# Changing a minibinder against a Strophariaceae thioesterase domain

The surface this binder covers is a patch of helices and loops, rich in leucines and aromatic rings, with charged side chains among them. It belongs to a thioesterase domain-containing protein from Strophariaceae. All structures and binding effects here are computed rather than measured, so they may be mistaken.

Target sequence: MSTPNKHWPALSELSPDDSLHISPEAISRISGNAPLSIKEAAVLWYRLLGFRGEKGFGYAVRRRLEVKEVAVEPSPDDPEKLSAKMVCELEVVPDMCNAEGVLSHGCMAGLMDEGSAIALLLMRLTEGGDHVIGVSQTLNVFFHHPAPGVGSRIRIVNRSVSTQDEVGCCQSEIWDIQNHRLIVTGSQLQMMPSTPAPSAGKNQD

Starting binder, 83 residues: SKFKGMDFDNPTNYYYLLYVVEKLYERMKNDDEDAFKELEEILEEVKDDDDVFSAVADLLEDLMKKSGIKIDRITSIIKLFSN

Structure prediction before any mutation:
């Protein structure tokens, strides 16, 4: 006899703030050429990434984060190579800052980790995949300018780089909008979960 | 199939499934026949995971209760896959 080992809260047990409802109006305001379903996935997967039915690290940050643009566009270096782009913005508030009152490295790393992973997922979904977010293998981060303080707006630009095989590559950069500065860049490698081998008598595609 | 073999110990996958079912309910309220077929396919795919099957069934019941719109066909489909 097996005993269930997991009980994720039912949707009705979640706070109203954790609702999975995504209004069509909110989706329509997202710019970029991606299909509406891919724009919706971008918003949905931000909610799903930190979803445990309770308020964890970054909860307040995710709630204020605005998805501004979702696109699937040709690479500048090869027009046959597509890449997903997801641009987000938010205002820096005190809970994002270190003791010196500036946006913390931890918060920036978290934003890049989540945003680049979602961009990679969006590309996989565009290719017809049914995978969820993979497992992070590395996140490399380079800081270029001092981070801004409270009241500044930042822009997080996330891109898929490669969706080949079991390893995906994605990247992010964060800009200080008011000062026109690149604060930080980062790259992430993800390992996809093992996919079961197809059986000879498959009953689906 | 989108959900066969999916690891529902991962809460991201679990809540994604529930999101899809909620969208199907909105379509079924509008008499979208394909949505009923998609629900049948989902229940077939998750029927061997009692916790997940129950979560889907409970979600549909909660949605009908909250909206005040009872769709007997949903109940019949759920019974088809339950013991």
């Amino acid at each position: 006899m097996s005993t269930p080992n997991k009980h994720w809260p039912a949707l009705s047990e979640l706070s109203p703030d954790d609702s999975l409802h995504i209004s069509p109006e909110a989706i329509s305001r997202i710019s970029g050429n991606a299909p509406l379903s891919i724009k919706e996935a971008a918003v949905l997967w931000y909610r799903l990434l930190g979803f445990r039915g309770e308020k964890g690290f970054g909860y307040a940050v995710r709630r204020r984060l605005e998805v501004k643009e979702v696109a699937v566009e040709p690479s500048p270096d090869d027009p046959e190579k597509l890449s997903a782009k997801m641009v987000c913005e938010l205002e820096v508030v005190p809970d994002m800052c270190n003791a010196e009152g500036v946006l913390s490295h931890g918060c920036m790393a978290g934003l890049m980790d989540e945003g680049s992973a979602i961009a990679l997922l969006l590309m996989r979904l565009t290719e017809g995949g049914d995978h969820v977010i993979g497992v992070s293998q590395t996140l490399n981060v380079f800081f270029h300018h001092p981070a801004p303080g409270v009241g500044s707006r930042i822009r997080i630009v996330n891109r898929s780089v490669s969706t080949q095989d079991e390893v995906g590559c994605c990247q992010s950069e964060i800009w200080d909008i008011q000062n026109h500065r690149l604060i930080v860049t980062g790259s992430q490698l993800q390992m996809m979960p093992s996919t079961p081998a197809p059986s000879a008598g498959k009953n689906q595609d | 199939s989108k959900f066969k073999g999916m690891d529902f110990d991962n809460p991201t996958n679990y809540y994604y499934l529930l999101y899809v079912v909620e969208k199907l309910y909105e379509r079924m309220k509008n008499d979208d026949e394909d949505a009923f077929k998609e629900l049948e396919e989902i229940l077939e795919e998750v029927k061997d995971d009692d916790d997940v099957f129950s979560a889907v069934a409970d979600l549909l019941e909660d949605l009908m209760k909250k909206s005040g719109i009872k769709i007997d066909r949903i109940t019949s489909i759920i019974k088809l896959f339950s013991n």

Every change is made in the binder. Each mutant is built from and compared with the current lead, initially the starting design.

## Y15→F and Y16→N

Problem: What do Y15→F and Y16→N do together in helix 1?

Solution: They are predicted to weaken binding greatly, and are dropped. Binder Y15 lies against target W8, L11, L14 and F51 and hydrogen-bonds to the P9 backbone, while binder Y16 covers target L44, W45 and L48. The mutant cannot be placed reliably. Small, polar asparagine probably suits that greasy surface poorly, but the changes are not separated here.

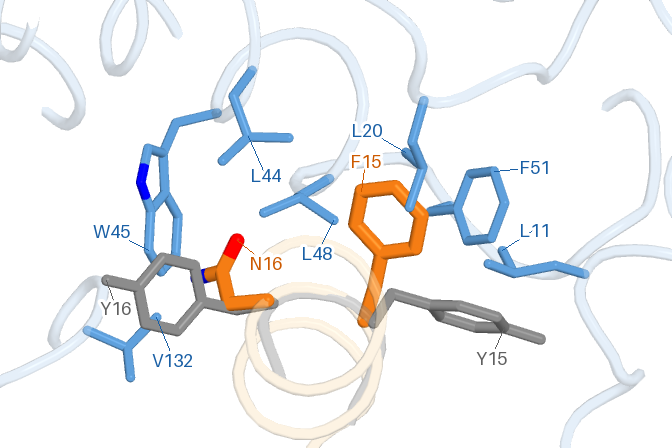
Y15→F and Y16→N near target L11, L44, W45, L48 and F51, with old side chains gray, new ones orange and target residues blue. In every panel, a dashed line is a polar contact in that particular model; the description keeps to bonds found in a majority of the models.

## Y15→V

Problem: How does Y15→V fare?

Solution: The modelled interaction gets much weaker, with no dependable placement, so tyrosine stays. Valine is hydrophobic but probably too short to span target W8, L14 and F51 as a ring can.

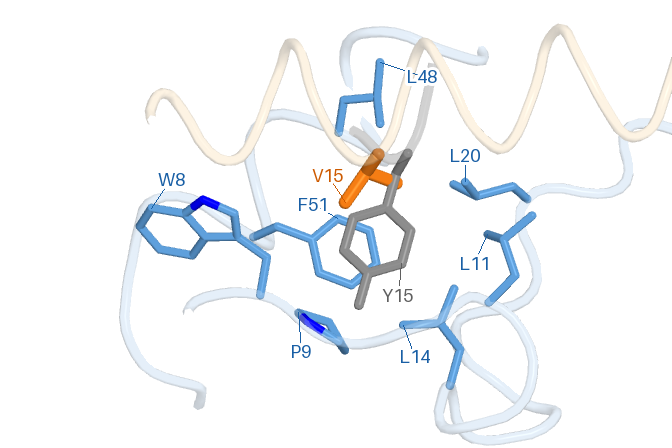
Y15→V beside target W8, P9, L11, L14 and F51.

## D9→S

Problem: What follows from D9→S, in the loop before helix 1?

Solution: It is predicted to be harmless, but brings no gain and is not kept. Aspartate rests against target K6, whereas serine only grazes K6 and W8. The negative charge seems dispensable.

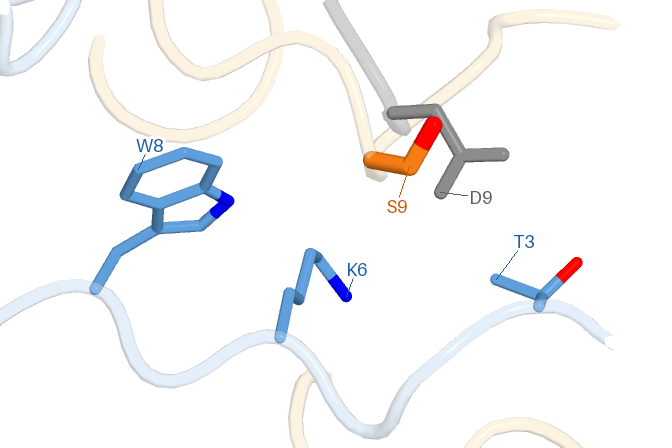
D9→S near target K6 and W8.

## F8→M and D9→S

Problem: What if F8→M accompanies D9→S?

Solution: Predicted binding hardly moves, and the lead stands. The backbone hydrogen bond from binder F8 to target W8 gives way to methionine packing, and serine brushes target H7. The binder repositions: its D62 and L63 reach target L11, while its Y15 loses target W8, L11 and the P9 bond. Gains and losses may cancel.

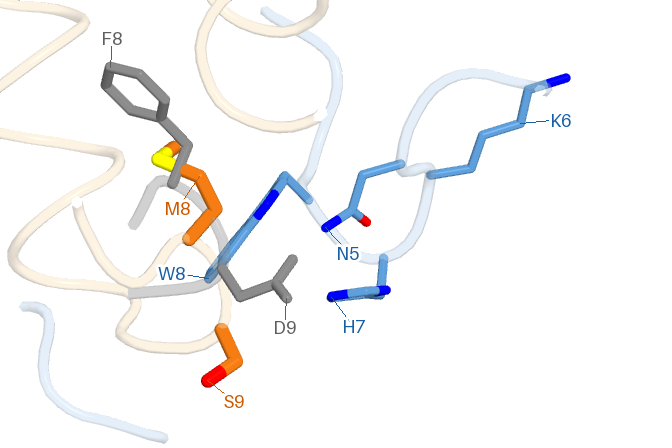
F8→M and D9→S near target K6, H7 and W8.

## D49→Q

Problem: Does the loop change D49→Q matter?

Solution: By the model, the mutant is about as likely to bind, and it is set aside. Neither side chain holds a lasting target contact. Binder P11 loses target R52 and binder Y16 loses target W45, at no evident cost.

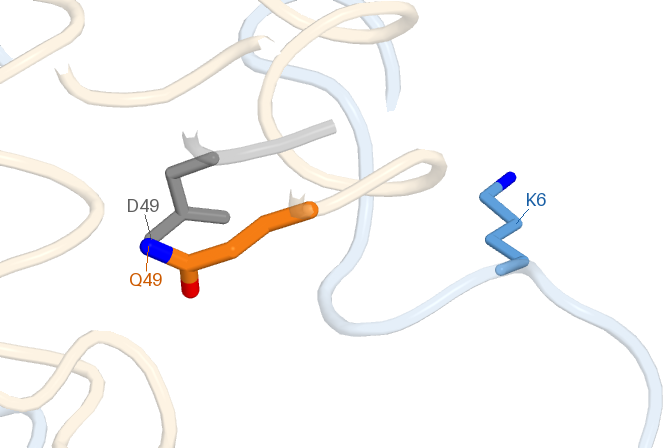
D49→Q with target K6.

## L18→N and K23→E

Problem: What comes of pairing L18→N with K23→E in helix 1?

Solution: The pair is predicted to be very harmful and is discarded. Binder L18 meets target L11, and binder K23 forms a salt bridge with target E40; the mutant has no trustworthy placement. Lost hydrophobic packing, repulsion between glutamates, or both could be responsible.

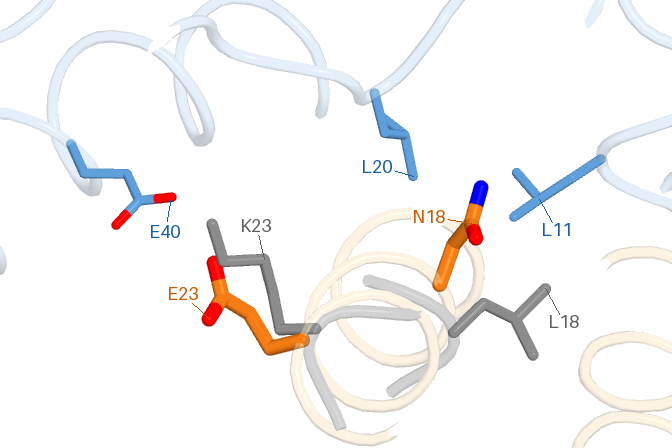
L18→N and K23→E near target L11, L20 and E40.

## T12→F

Problem: What is the effect of T12→F in helix 1?

Solution: Binding is predicted to weaken sharply, so threonine remains. It sits against target W45 and hydrogen-bonds to the L48 backbone. Phenylalanine, which leaves the binder's position uncertain, lacks the hydroxyl and may be too bulky.

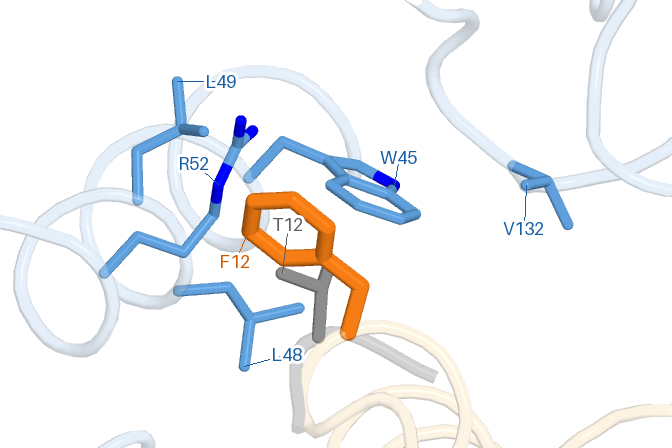
T12→F among target W45, L48, L49 and R52.

## Y14→R

Problem: How does helix 1 respond to Y14→R?

Solution: The mutant is less likely to bind, by the model, and is not adopted. Tyrosine leans on target W8, while the arginine mutant finds no reliable arrangement. A flexible, charged chain may substitute poorly for ring-to-ring contact.

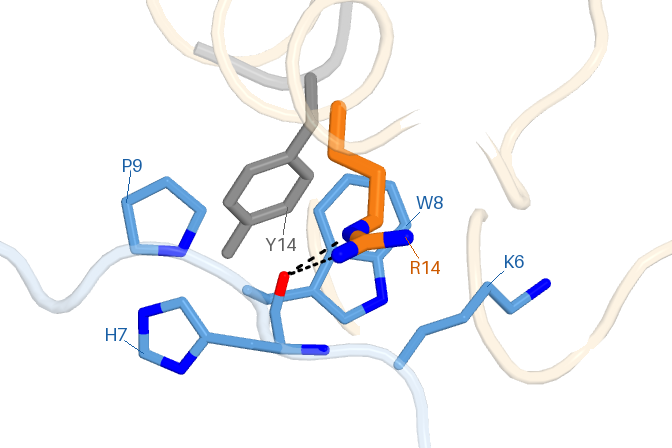
Y14→R beside target K6, H7, W8 and P9.

## Y16→F and E22→Q

Problem: What happens with Y16→F and E22→Q, both in helix 1?

Solution: The modelled interaction gets stronger, and this mutant becomes the current lead. Phenylalanine keeps target L44 and L48 and trades W45 for H131. Glutamine lightly meets target L11 and L20, where glutamate had no stable contact, and binder P11 loses target R52. Both changes reduce polarity near leucines, which may help, but neither can be credited alone.

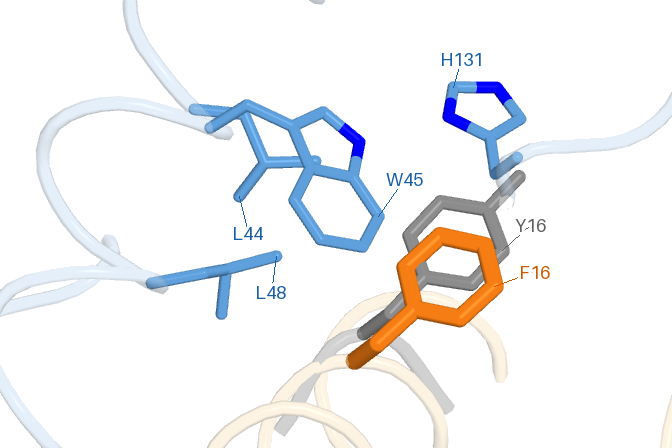
Y16→F beside target L44, W45, L48 and H131.

## Y14→N

Problem: Where does Y14→N leave the design?

Solution: It is far less likely to bind, by the model, so tyrosine is retained. The mutant cannot be positioned with confidence. Like arginine, asparagine offers target W8 no aromatic ring, and it also has less reach.

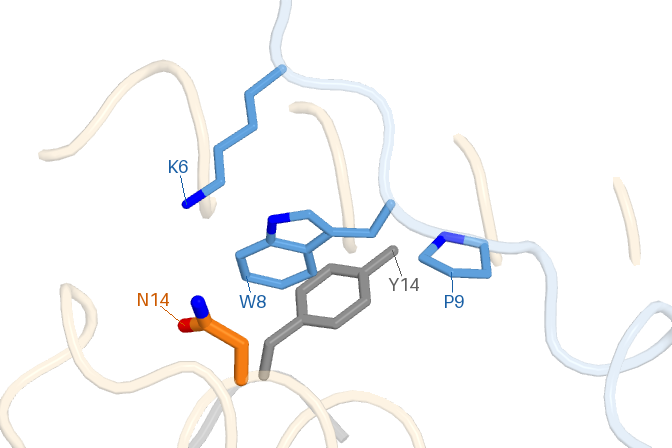
Y14→N near target K6, W8 and P9.

## Y19→L

Problem: What does Y19→L do in helix 1?

Solution: It is predicted to weaken binding severely and is dropped. Tyrosine contacts target L20 and L44 and hydrogen-bonds to E40. Leucine, with no dependable placement, preserves greasiness but loses the ring and hydroxyl, either of which could matter.

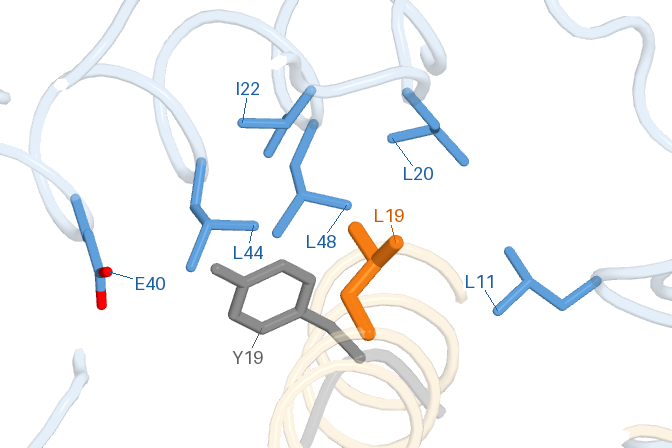
Y19→L among target L20, I22, E40 and L44.

## D9→S on the current lead

Problem: How does D9→S behave in this background?

Solution: The modelled interaction stays about level, and aspartate remains. Its faint contacts with target H7 and W8 become equally faint serine contacts with N5, K6 and W8 as the binder moves. This side chain apparently contributes little.

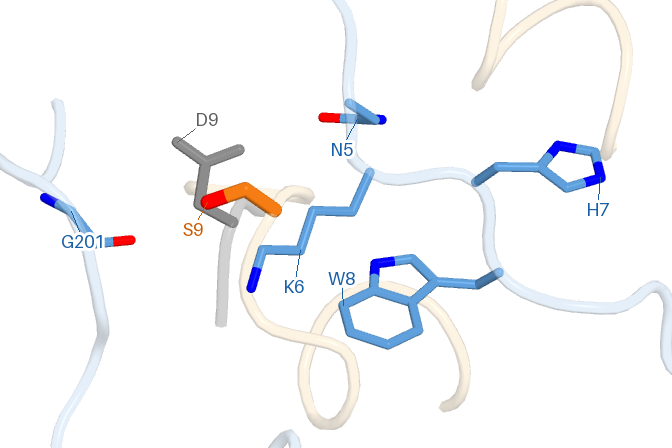
D9→S near target N5, K6, H7 and W8.

## F16→Y

Problem: What does the reversal F16→Y do?

Solution: It is predicted to be harmless, without advantage, so phenylalanine stays. Tyrosine keeps target L44, L48 and H131 and adds a hydrogen bond to H131. Either ring serves, which hints that E22→Q mattered more in the earlier pair.

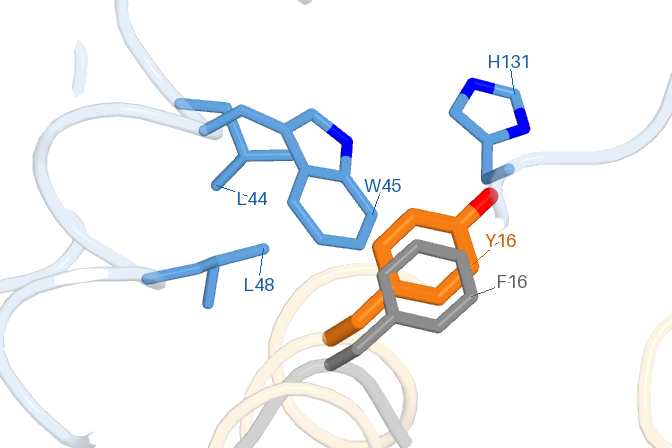
F16→Y beside target L44, W45, L48 and H131.

## K66→P

Problem: What results from K66→P in helix 3?

Solution: Predicted binding is essentially unchanged, and the lead stands. Lysine only skims target S12, and proline makes no lasting contact. Proline often disrupts helices, but no penalty shows here.

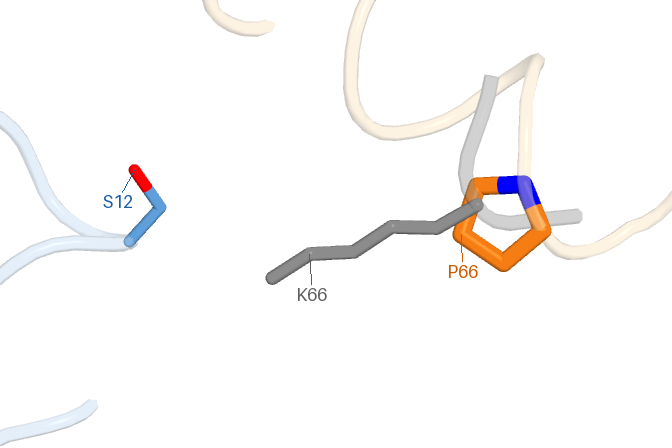
K66→P near target S12.

## L59→A

Problem: How does L59→A in helix 3 turn out?

Solution: It is predicted to strengthen binding and joins the current lead. Leucine presses against target L11, which alanine merely brushes. The binder settles differently: its Q22 hydrogen-bonds to the target L20 backbone and meets H21, while its Y15 loses target L11. Removing bulk may permit a better overall seating.

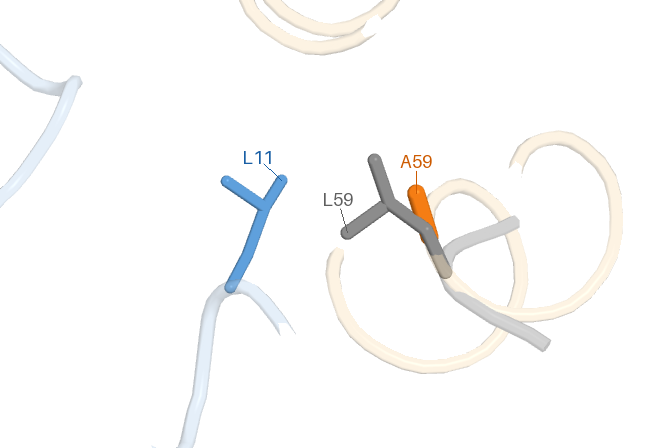
L59→A beside target L11.

## D9→Q and Y15→F

Problem: What do D9→Q and Y15→F do in combination?

Solution: They are predicted to be harmless, but no better, and are not carried forward. With the binder somewhat displaced, glutamine grazes target N5 and K6 as well as W8. Phenylalanine keeps target W8, L14, L20 and F51, and rests against P9 instead of hydrogen-bonding to it. The ring thus seems more important than the hydroxyl, casting suspicion on Y16→N in the first mutant.

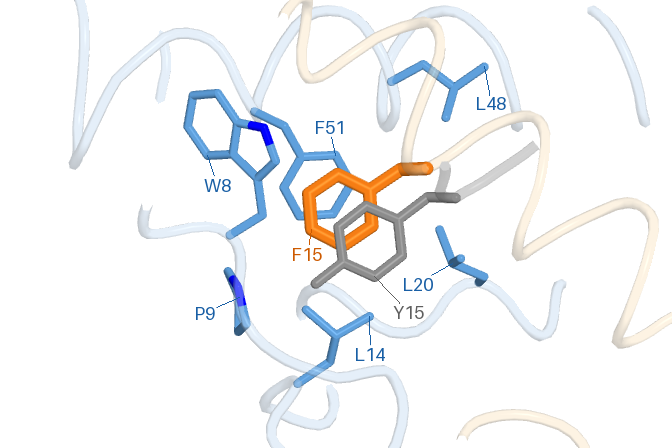
Y15→F among target W8, P9, L14, L20 and F51.

## L63→S

Problem: What is the outcome of L63→S in helix 3?

Solution: The mutant is more likely to bind, by the model, and becomes the current lead. Neither residue contacts the target steadily, so the effect looks indirect. As the binder readjusts, its Y14 hydrogen-bonds to the backbone of target W8 and P9, and its Y15 regains target L11. Binder T12 loses its bond to target L48, and binder Q22 leaves target H21. The contacts do not explain why serine prompts this.

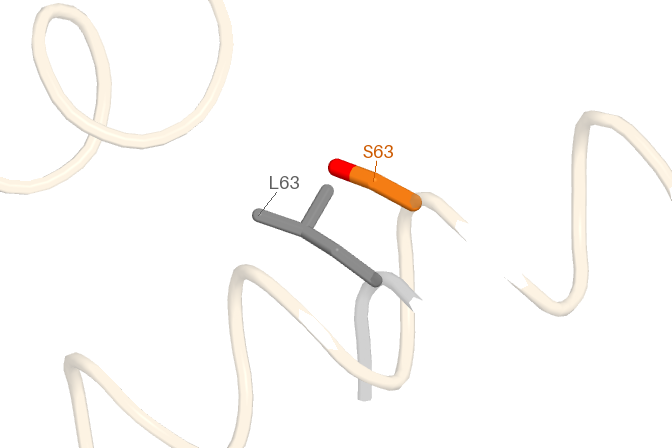
L63→S, with no target residue close enough to be drawn.

## What this target wants

The best design carries Y16→F, E22→Q, L59→A and L63→S. It is predicted to bind far more strongly than the start, with a confidently modelled interface.

Final binder: SKFKGMDFDNPTNYYFLLYVVQKLYERMKNDDEDAFKELEEILEEVKDDDDVFSAVADALEDSMKKSGIKIDRITSIIKLFSN

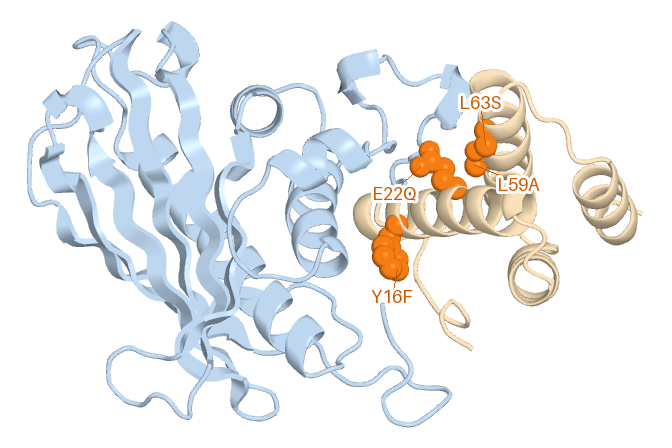
The final complex, with the target pale blue, the binder pale orange and side chains that differ from the start as orange spheres.

The predictions favor an aromatic face on binder helix 1: tyrosine at 14 against target W8, tyrosine or phenylalanine at 15 against target W8 and F51, either ring at 16 over target L44 and L48, and tyrosine at 19 reaching target E40. They also favor compact threonine at 12 and neutral glutamine at 22, beside target L20. Binder L18 and K23, facing target L11 and E40, are best kept, although they were only changed together.

In helix 3, the model prefers small residues at 59 and 63, with binder D58 hydrogen-bonding around target L11 and S12. Binder positions 8, 9, 49 and 66 tolerate the changes tried. The predictions argue against non-aromatic replacements for the helix 1 rings, a bulky ring at 12, and combining a polar residue at 18 with an acid at 23.